The target is nicotinic acid mononucleotide adenyltransferase from Flavobacterium.

Target sequence: MLNRKFIFTIAVIISILGCKSKTNQMINHQREGRWVTMDTLDSIYITKGKYRKNAEIGTWKYLYNGRIVKKEKYRNRVCKTTFYHPNGKIMKQGYTKLDSDANEDHWYYFGKWSFYDSKEKLDSVKIYEKENF

Starting antibody Fv, with the heavy chain (HC) and light chain (LC) each numbered sequentially: VH: QVQLVQSGAEVKKPGSSVKVSCKASGGTLSIFAISWVRQAPGQGLEWMGGIIPFKGRKNYAQKFQGRVTITADESTSTAYMELSSLRSEDTAVYYCARPPSFFTPPLYIWGQGTMVTVSS VL: DIQMTQSPSTLSASVGDRVTITCRASRDVDNDLAWYQQKPGKAPKLLIYLASKLQSGVPSRFSGSGSGTEFTLTISSLQPDDFATYYCQQGFGTPRWTFGGGTKVEIK

All structures and outcomes described here are computed predictions, and none has been measured experimentally.

## Design 1: HC position 54

The mutation HC F54→S, in CDR-H2, leaves predicted binding unchanged. Serine gives up the ring's packing against target Y51, but its backbone keeps the hydrogen bond to target R31 and adds another to Y51. The exchange appears roughly even, and the starting sequence remains the working design.

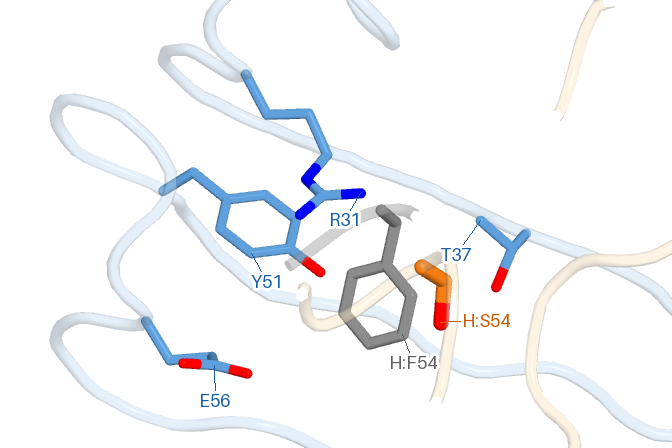
HC F54→S near target R31, T37 and Y51, with the old side chain in gray, the new one in orange and target residues in blue. The close-ups each come from a single predicted structure, whose polar contacts are dashed; only those that persist from model to model count as bonds in the text.

## Design 2: LC position 96

In CDR-L3, LC R96→Y has no appreciable effect on predicted binding and is not kept. Arginine forms a salt bridge with target E104, whereas tyrosine hydrogen-bonds to that glutamate and rests against it. A neutral donor seems able to stand in for the charge.

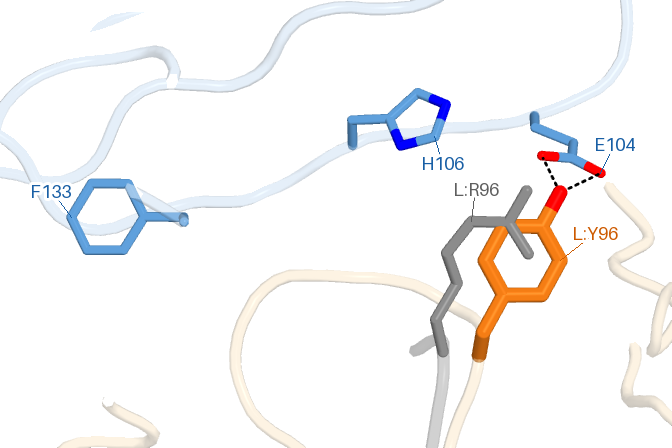
LC R96→Y beside target E104, H106 and F133.

## Design 3: HC position 54

With HC F54→Q, predicted binding is unchanged. The backbone hydrogen bond to target R31 persists, while packing moves from target Y51 to T37, with which glutamine also forms a hydrogen bond. A backbone interaction may explain why such different side chains fit. Phenylalanine stays.

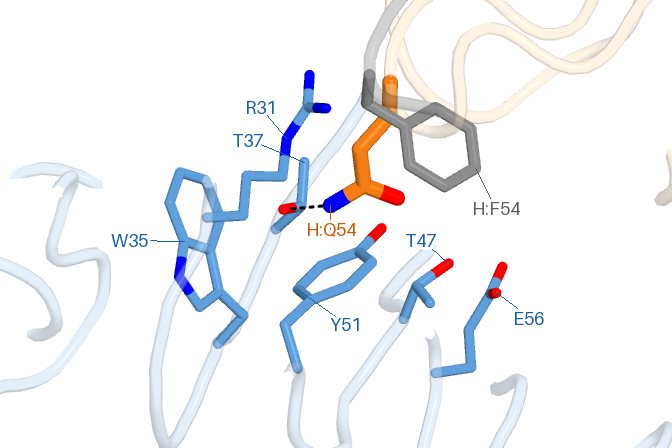
HC F54→Q among target R31, T37 and Y51.

## Design 4: HC position 58 and LC position 93

HC K58→R/LC G93→S, in CDR-H2 and CDR-L3, is predicted neither to stabilize nor to destabilize the complex. Lysine only grazes target E104 and D105, and arginine grazes target N103. Glycine and serine both lie loosely against target W107. Trading marginal contacts seems to matter little, and neither mutation is retained.

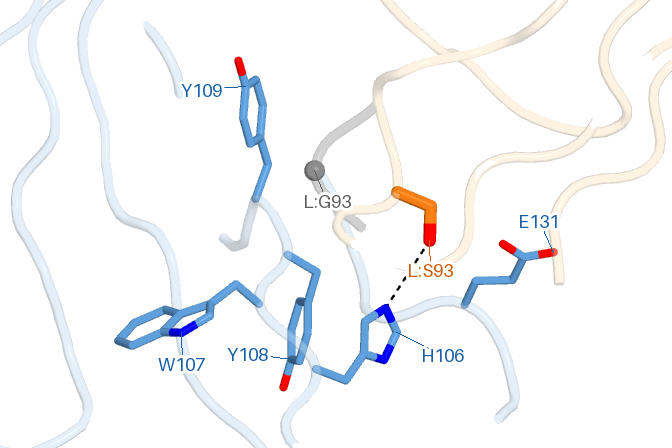
LC G93→S near target W107, Y108 and Y109.

## Design 5: HC position 54 and LC position 94

Predicted binding holds steady with HC F54→L/LC T94→A. Leucine packs against target T37 and T47 instead of Y51, and alanine, in CDR-L3, gains a main-chain hydrogen bond with target W107. Losses elsewhere, including HC I31 against target T37, may offset these gains. The pair is set aside.

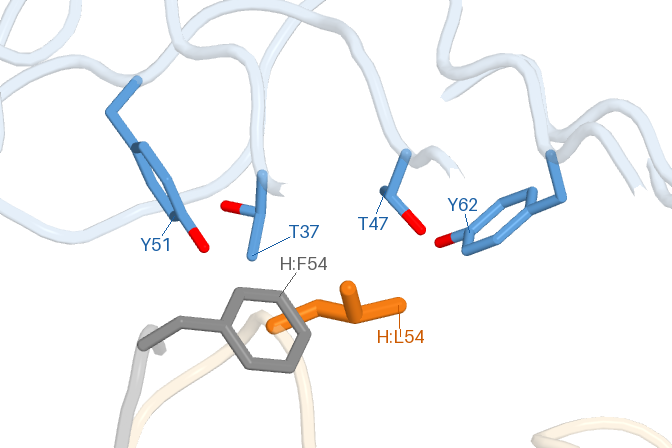
HC F54→L near target T37, T47 and Y51, with the old binder superimposed on the new pose.

## Design 6: HC position 57

The CDR-H2 mutation HC R57→N leaves predicted binding where it was. Asparagine still contacts target D105 but cannot form arginine's salt bridge. Either that bridge contributes little, or a new hydrogen bond from HC S30 to target R31 compensates. The working design keeps arginine.

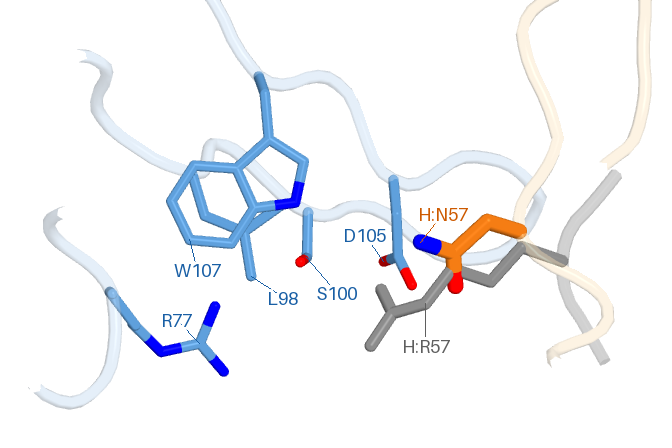
HC R57→N beside target D105 and W107.

## Design 7: HC position 103

HC F103→R, in CDR-H3, makes no clear difference to predicted binding and is not adopted. Neither residue touches the target consistently in this pose, which probably explains why swapping a ring for a charge is tolerated.

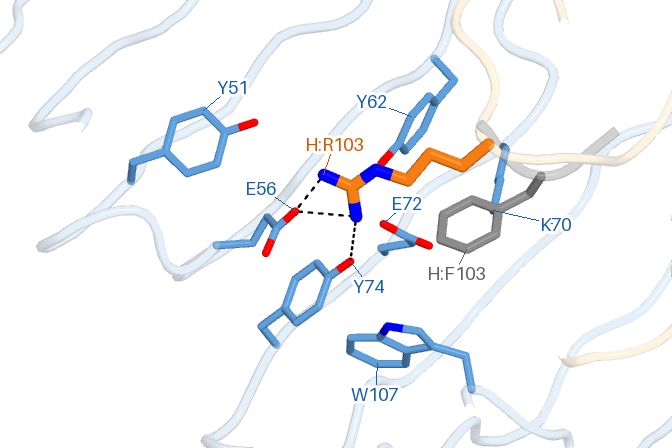
HC F103→R with target Y62, K70, E72 and Y74.

## Design 8: HC positions 31 and 32

HC I31→T/F32→L, in CDR-H1, is predicted to stabilize the complex greatly. Previously, isoleucine rests on target T37 and phenylalanine has no lasting contact. Now both positions hydrogen-bond through their backbones to target D39 and pack against target Y45, and threonine also bonds to target T47. Their neighbors join in: HC T28 hydrogen-bonds to the backbone of target M38 and T40, and HC S30 to target T37.

The smaller side chains plausibly let the loop settle against the target's strands, where hydroxyl and backbone groups find partners. Neither mutation can be credited alone. Both enter the working design.

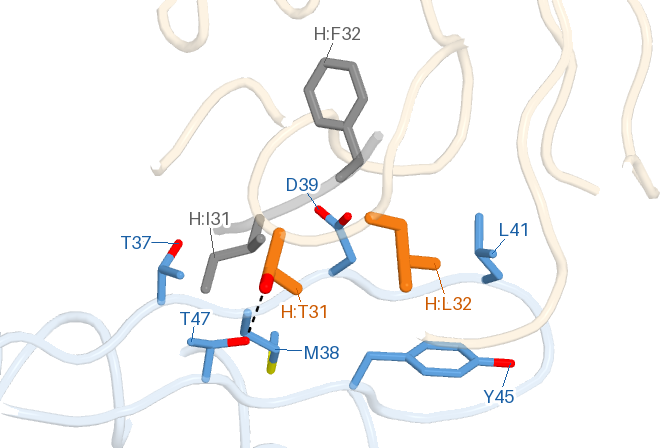
HC I31→T/F32→L near target D39, Y45 and T47, with the old binder superimposed on the new pose.

## Design 9: HC position 59

Against the new working design, HC N59→F in CDR-H2 leaves predicted binding unchanged. Asparagine's hydrogen bond to the backbone of target D105 disappears, and the ring only skims target E104, D105 and W107. That bond appears dispensable, although asparagine is retained.

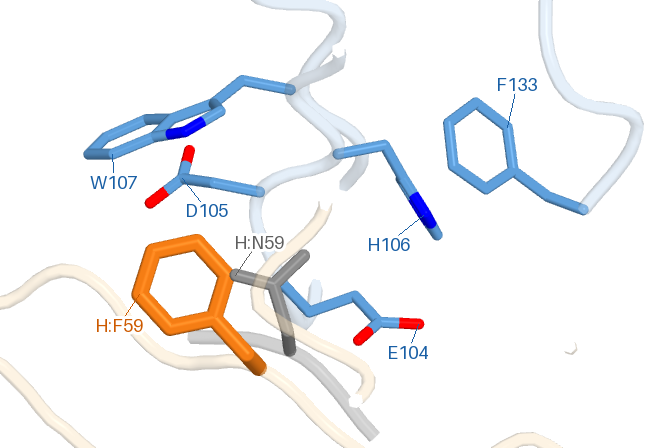
HC N59→F beside target E104, D105 and W107.

## Design 10: HC positions 29 and 59

Predicted binding is sharply reduced by HC L29→M/N59→Y. Methionine, like leucine, scarcely reaches target D39, while tyrosine replaces asparagine's hydrogen bond with packing against target E104 and D105. The pose shifts, and HC T28 and S30 lose their bonds to target M38, T40 and T37. This disturbance of CDR-H1 is a likely cause, but either mutation could produce it. Both are discarded.

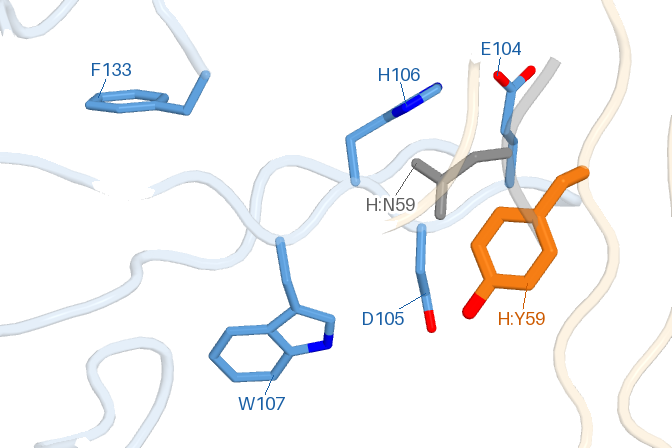
HC N59→Y beside target E104, D105 and W107.

## Design 11: HC positions 32 and 100

HC L32→F/P100→L, in CDR-H1 and CDR-H3, is predicted to destabilize the complex strongly. The restored phenylalanine touches target D39 but lacks the backbone bond to it and the packing against target Y45. HC position 100 loses its own backbone bond to that tyrosine, and hydrogen bonds from HC T28 and S30 also break. Extra bulk or the loss of proline's rigidity may unseat the loops. Neither mutation is kept.

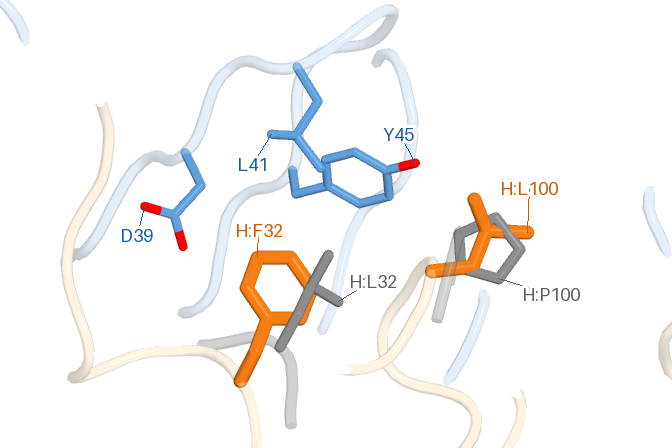
HC L32→F/P100→L near target D39, L41 and Y45.

## Design 12: HC positions 28 and 102

With HC T28→S/F102→I, predicted binding falls steeply. Serine retains a hydroxyl yet loses threonine's hydrogen bonds to target M38, D39 and T40. In CDR-H3, phenylalanine nestles among target Y45, Y62, L63 and V69, whereas isoleucine only brushes target M91 and K92. Threonine's branch may orient its hydroxyl, and a flat ring may suit that hydrophobic patch, but the effects cannot be separated. The pair is rejected.

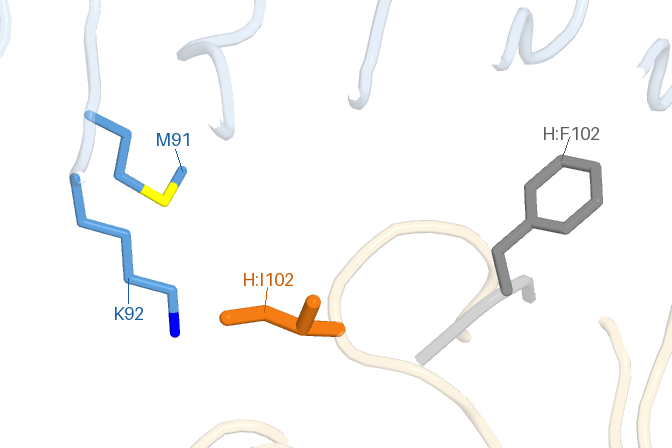
HC F102→I near target M91 and K92, with the old binder superimposed on the new pose.

## Design 13: HC position 58

HC K58→N greatly reduces predicted binding and is dropped. Local contacts do not explain this, since both residues merely skirt target N103, E104 and D105. Farther away, HC S30 and T31 lose backbone bonds to target D39, and HC S30 loses its bond to target T37. A positive charge near the acidic target residues may help hold the pose, consistent with the tolerance of arginine in design 4.

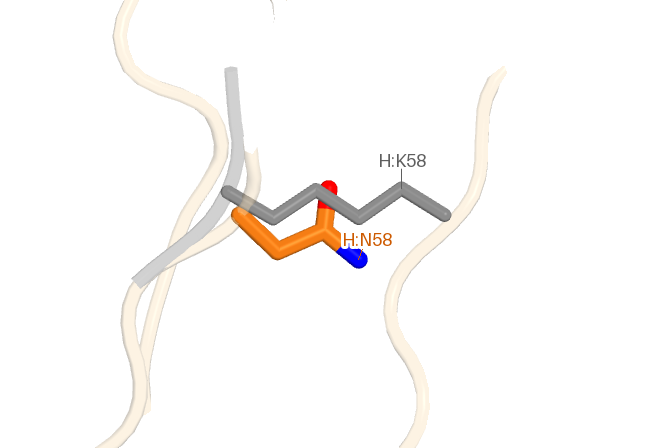
HC K58→N, with the old binder superimposed on the new pose and no target residue near enough to draw.

## Design 14: HC position 103

HC F103→I leaves predicted binding essentially unchanged. In the working design, phenylalanine now packs against target F83 and M91, which isoleucine hardly reaches. This packing therefore seems to add little. The mutation is not carried forward.

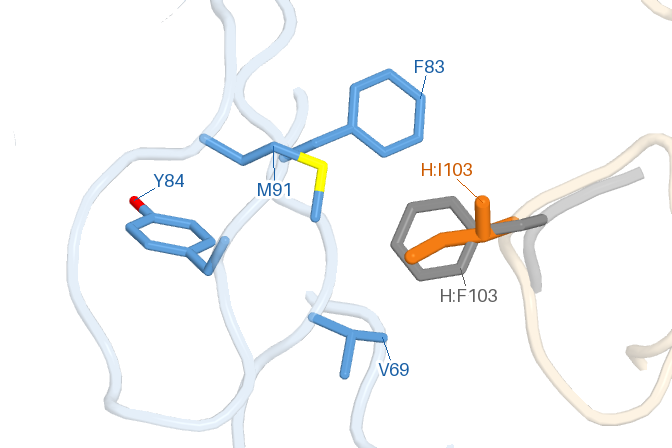
HC F103→I near target V69, F83 and M91.

## Design 15: HC positions 30 and 103

The combination HC S30→N/F103→I is neutral for predicted binding. Isoleucine makes no persistent contact. Asparagine keeps the backbone bond to target D39 and exchanges serine's bond to target T37 for one to the backbone of target M38, which HC T28 releases. The network apparently tolerates a change of partners. The working design stands.

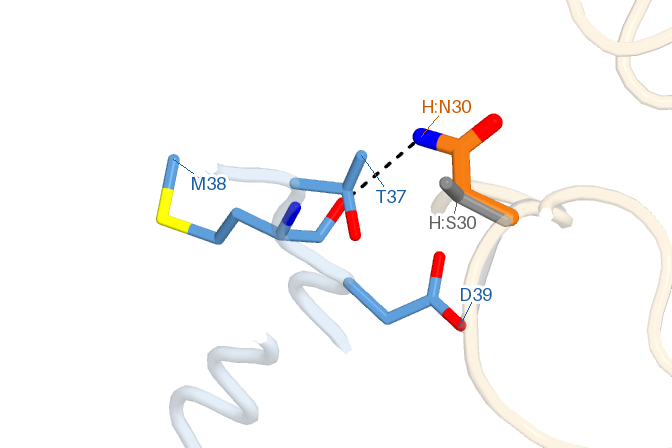
HC S30→N beside target T37, M38 and D39.

## Design 16: LC position 29

In CDR-L1, LC V29→E improves predicted binding. Valine has no sustained contact, whereas glutamate lies against target Y128 and hydrogen-bonds through its backbone to target K126 and Y128. Backbone bonds also appear from LC G93 to target Y109 and from HC K58 to target D105, although LC D30 loses a salt bridge to target K126. Glutamate forms no salt bridge itself, so the benefit may come from repositioning the loop. The mutation joins the working design.

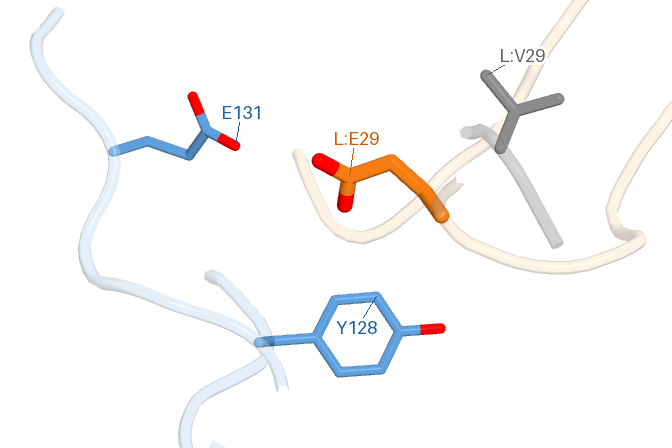
LC V29→E near target Y128 and E131, with the old binder superimposed on the new pose.

## Design 17: HC position 32 and LC position 93

HC L32→T/LC G93→M is predicted to destabilize the complex severely. Threonine loses leucine's contacts with target D39 and Y45, and neighboring HC T28 and S30 lose hydrogen bonds. Methionine packs against target Y109 but forfeits glycine's main-chain bond with it. The added packing apparently cannot repay these losses, though either mutation may dominate. Neither is kept.

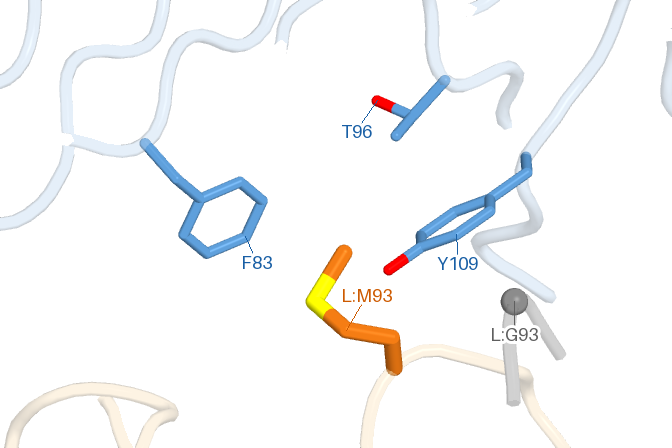
LC G93→M near target F83, T96 and Y109, with the old binder superimposed on the new pose.

## What the predictions favor

The best design carries HC I31→T/F32→L and LC V29→E. Its interface is modelled with confidence, and its predicted binding is greatly improved over the start.

Final sequence: VH: QVQLVQSGAEVKKPGSSVKVSCKASGGTLSTLAISWVRQAPGQGLEWMGGIIPFKGRKNYAQKFQGRVTITADESTSTAYMELSSLRSEDTAVYYCARPPSFFTPPLYIWGQGTMVTVSS VL: DIQMTQSPSTLSASVGDRVTITCRASRDEDNDLAWYQQKPGKAPKLLIYLASKLQSGVPSRFSGSGSGTEFTLTISSLQPDDFATYYCQQGFGTPRWTFGGGTKVEIK

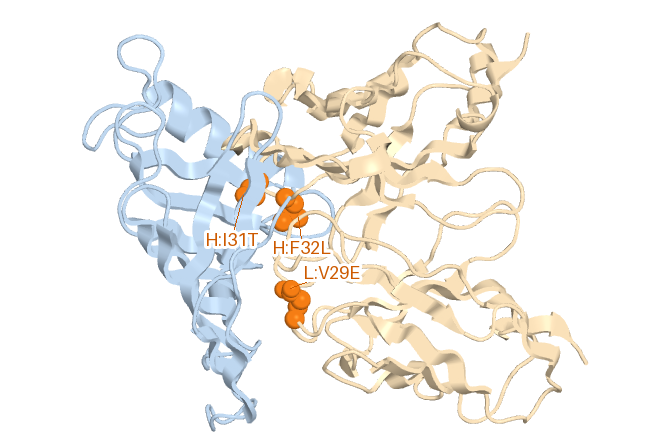
The final complex, with the target in pale blue, the binder in pale orange and side chains that differ from the start as orange spheres.

Above all, the predictions favor a CDR-H1 that lies closely along target T37 to T40 and against target Y45 and T47. The preferred combination has threonine at HC 28 and 31, a small polar residue at HC 30 and leucine at HC 32. Every large predicted loss coincides with broken hydrogen bonds in this loop, even when the mutation lies elsewhere.

Beside it, the favored interface keeps HC P100 bonded to target Y45 and the aromatic HC F102 in the adjoining hydrophobic patch. Glutamate at LC 29 engages target K126 and Y128, while glycine at LC 93 pairs with the backbone of target Y109. HC 58 appears to prefer a long, positively charged side chain despite its sparse contacts.

HC 54, 57 and 103 and LC 96 accept the substitutions tried without predicted gain. The predictions argue against asparagine at HC 58 and, less certainly because the mutations come in pairs, against phenylalanine or threonine at HC 32, against HC L29→M/N59→Y, and against replacing HC T28, P100, F102 or LC G93. On this target, they favor preserving close backbone hydrogen bonding over adding side-chain bulk.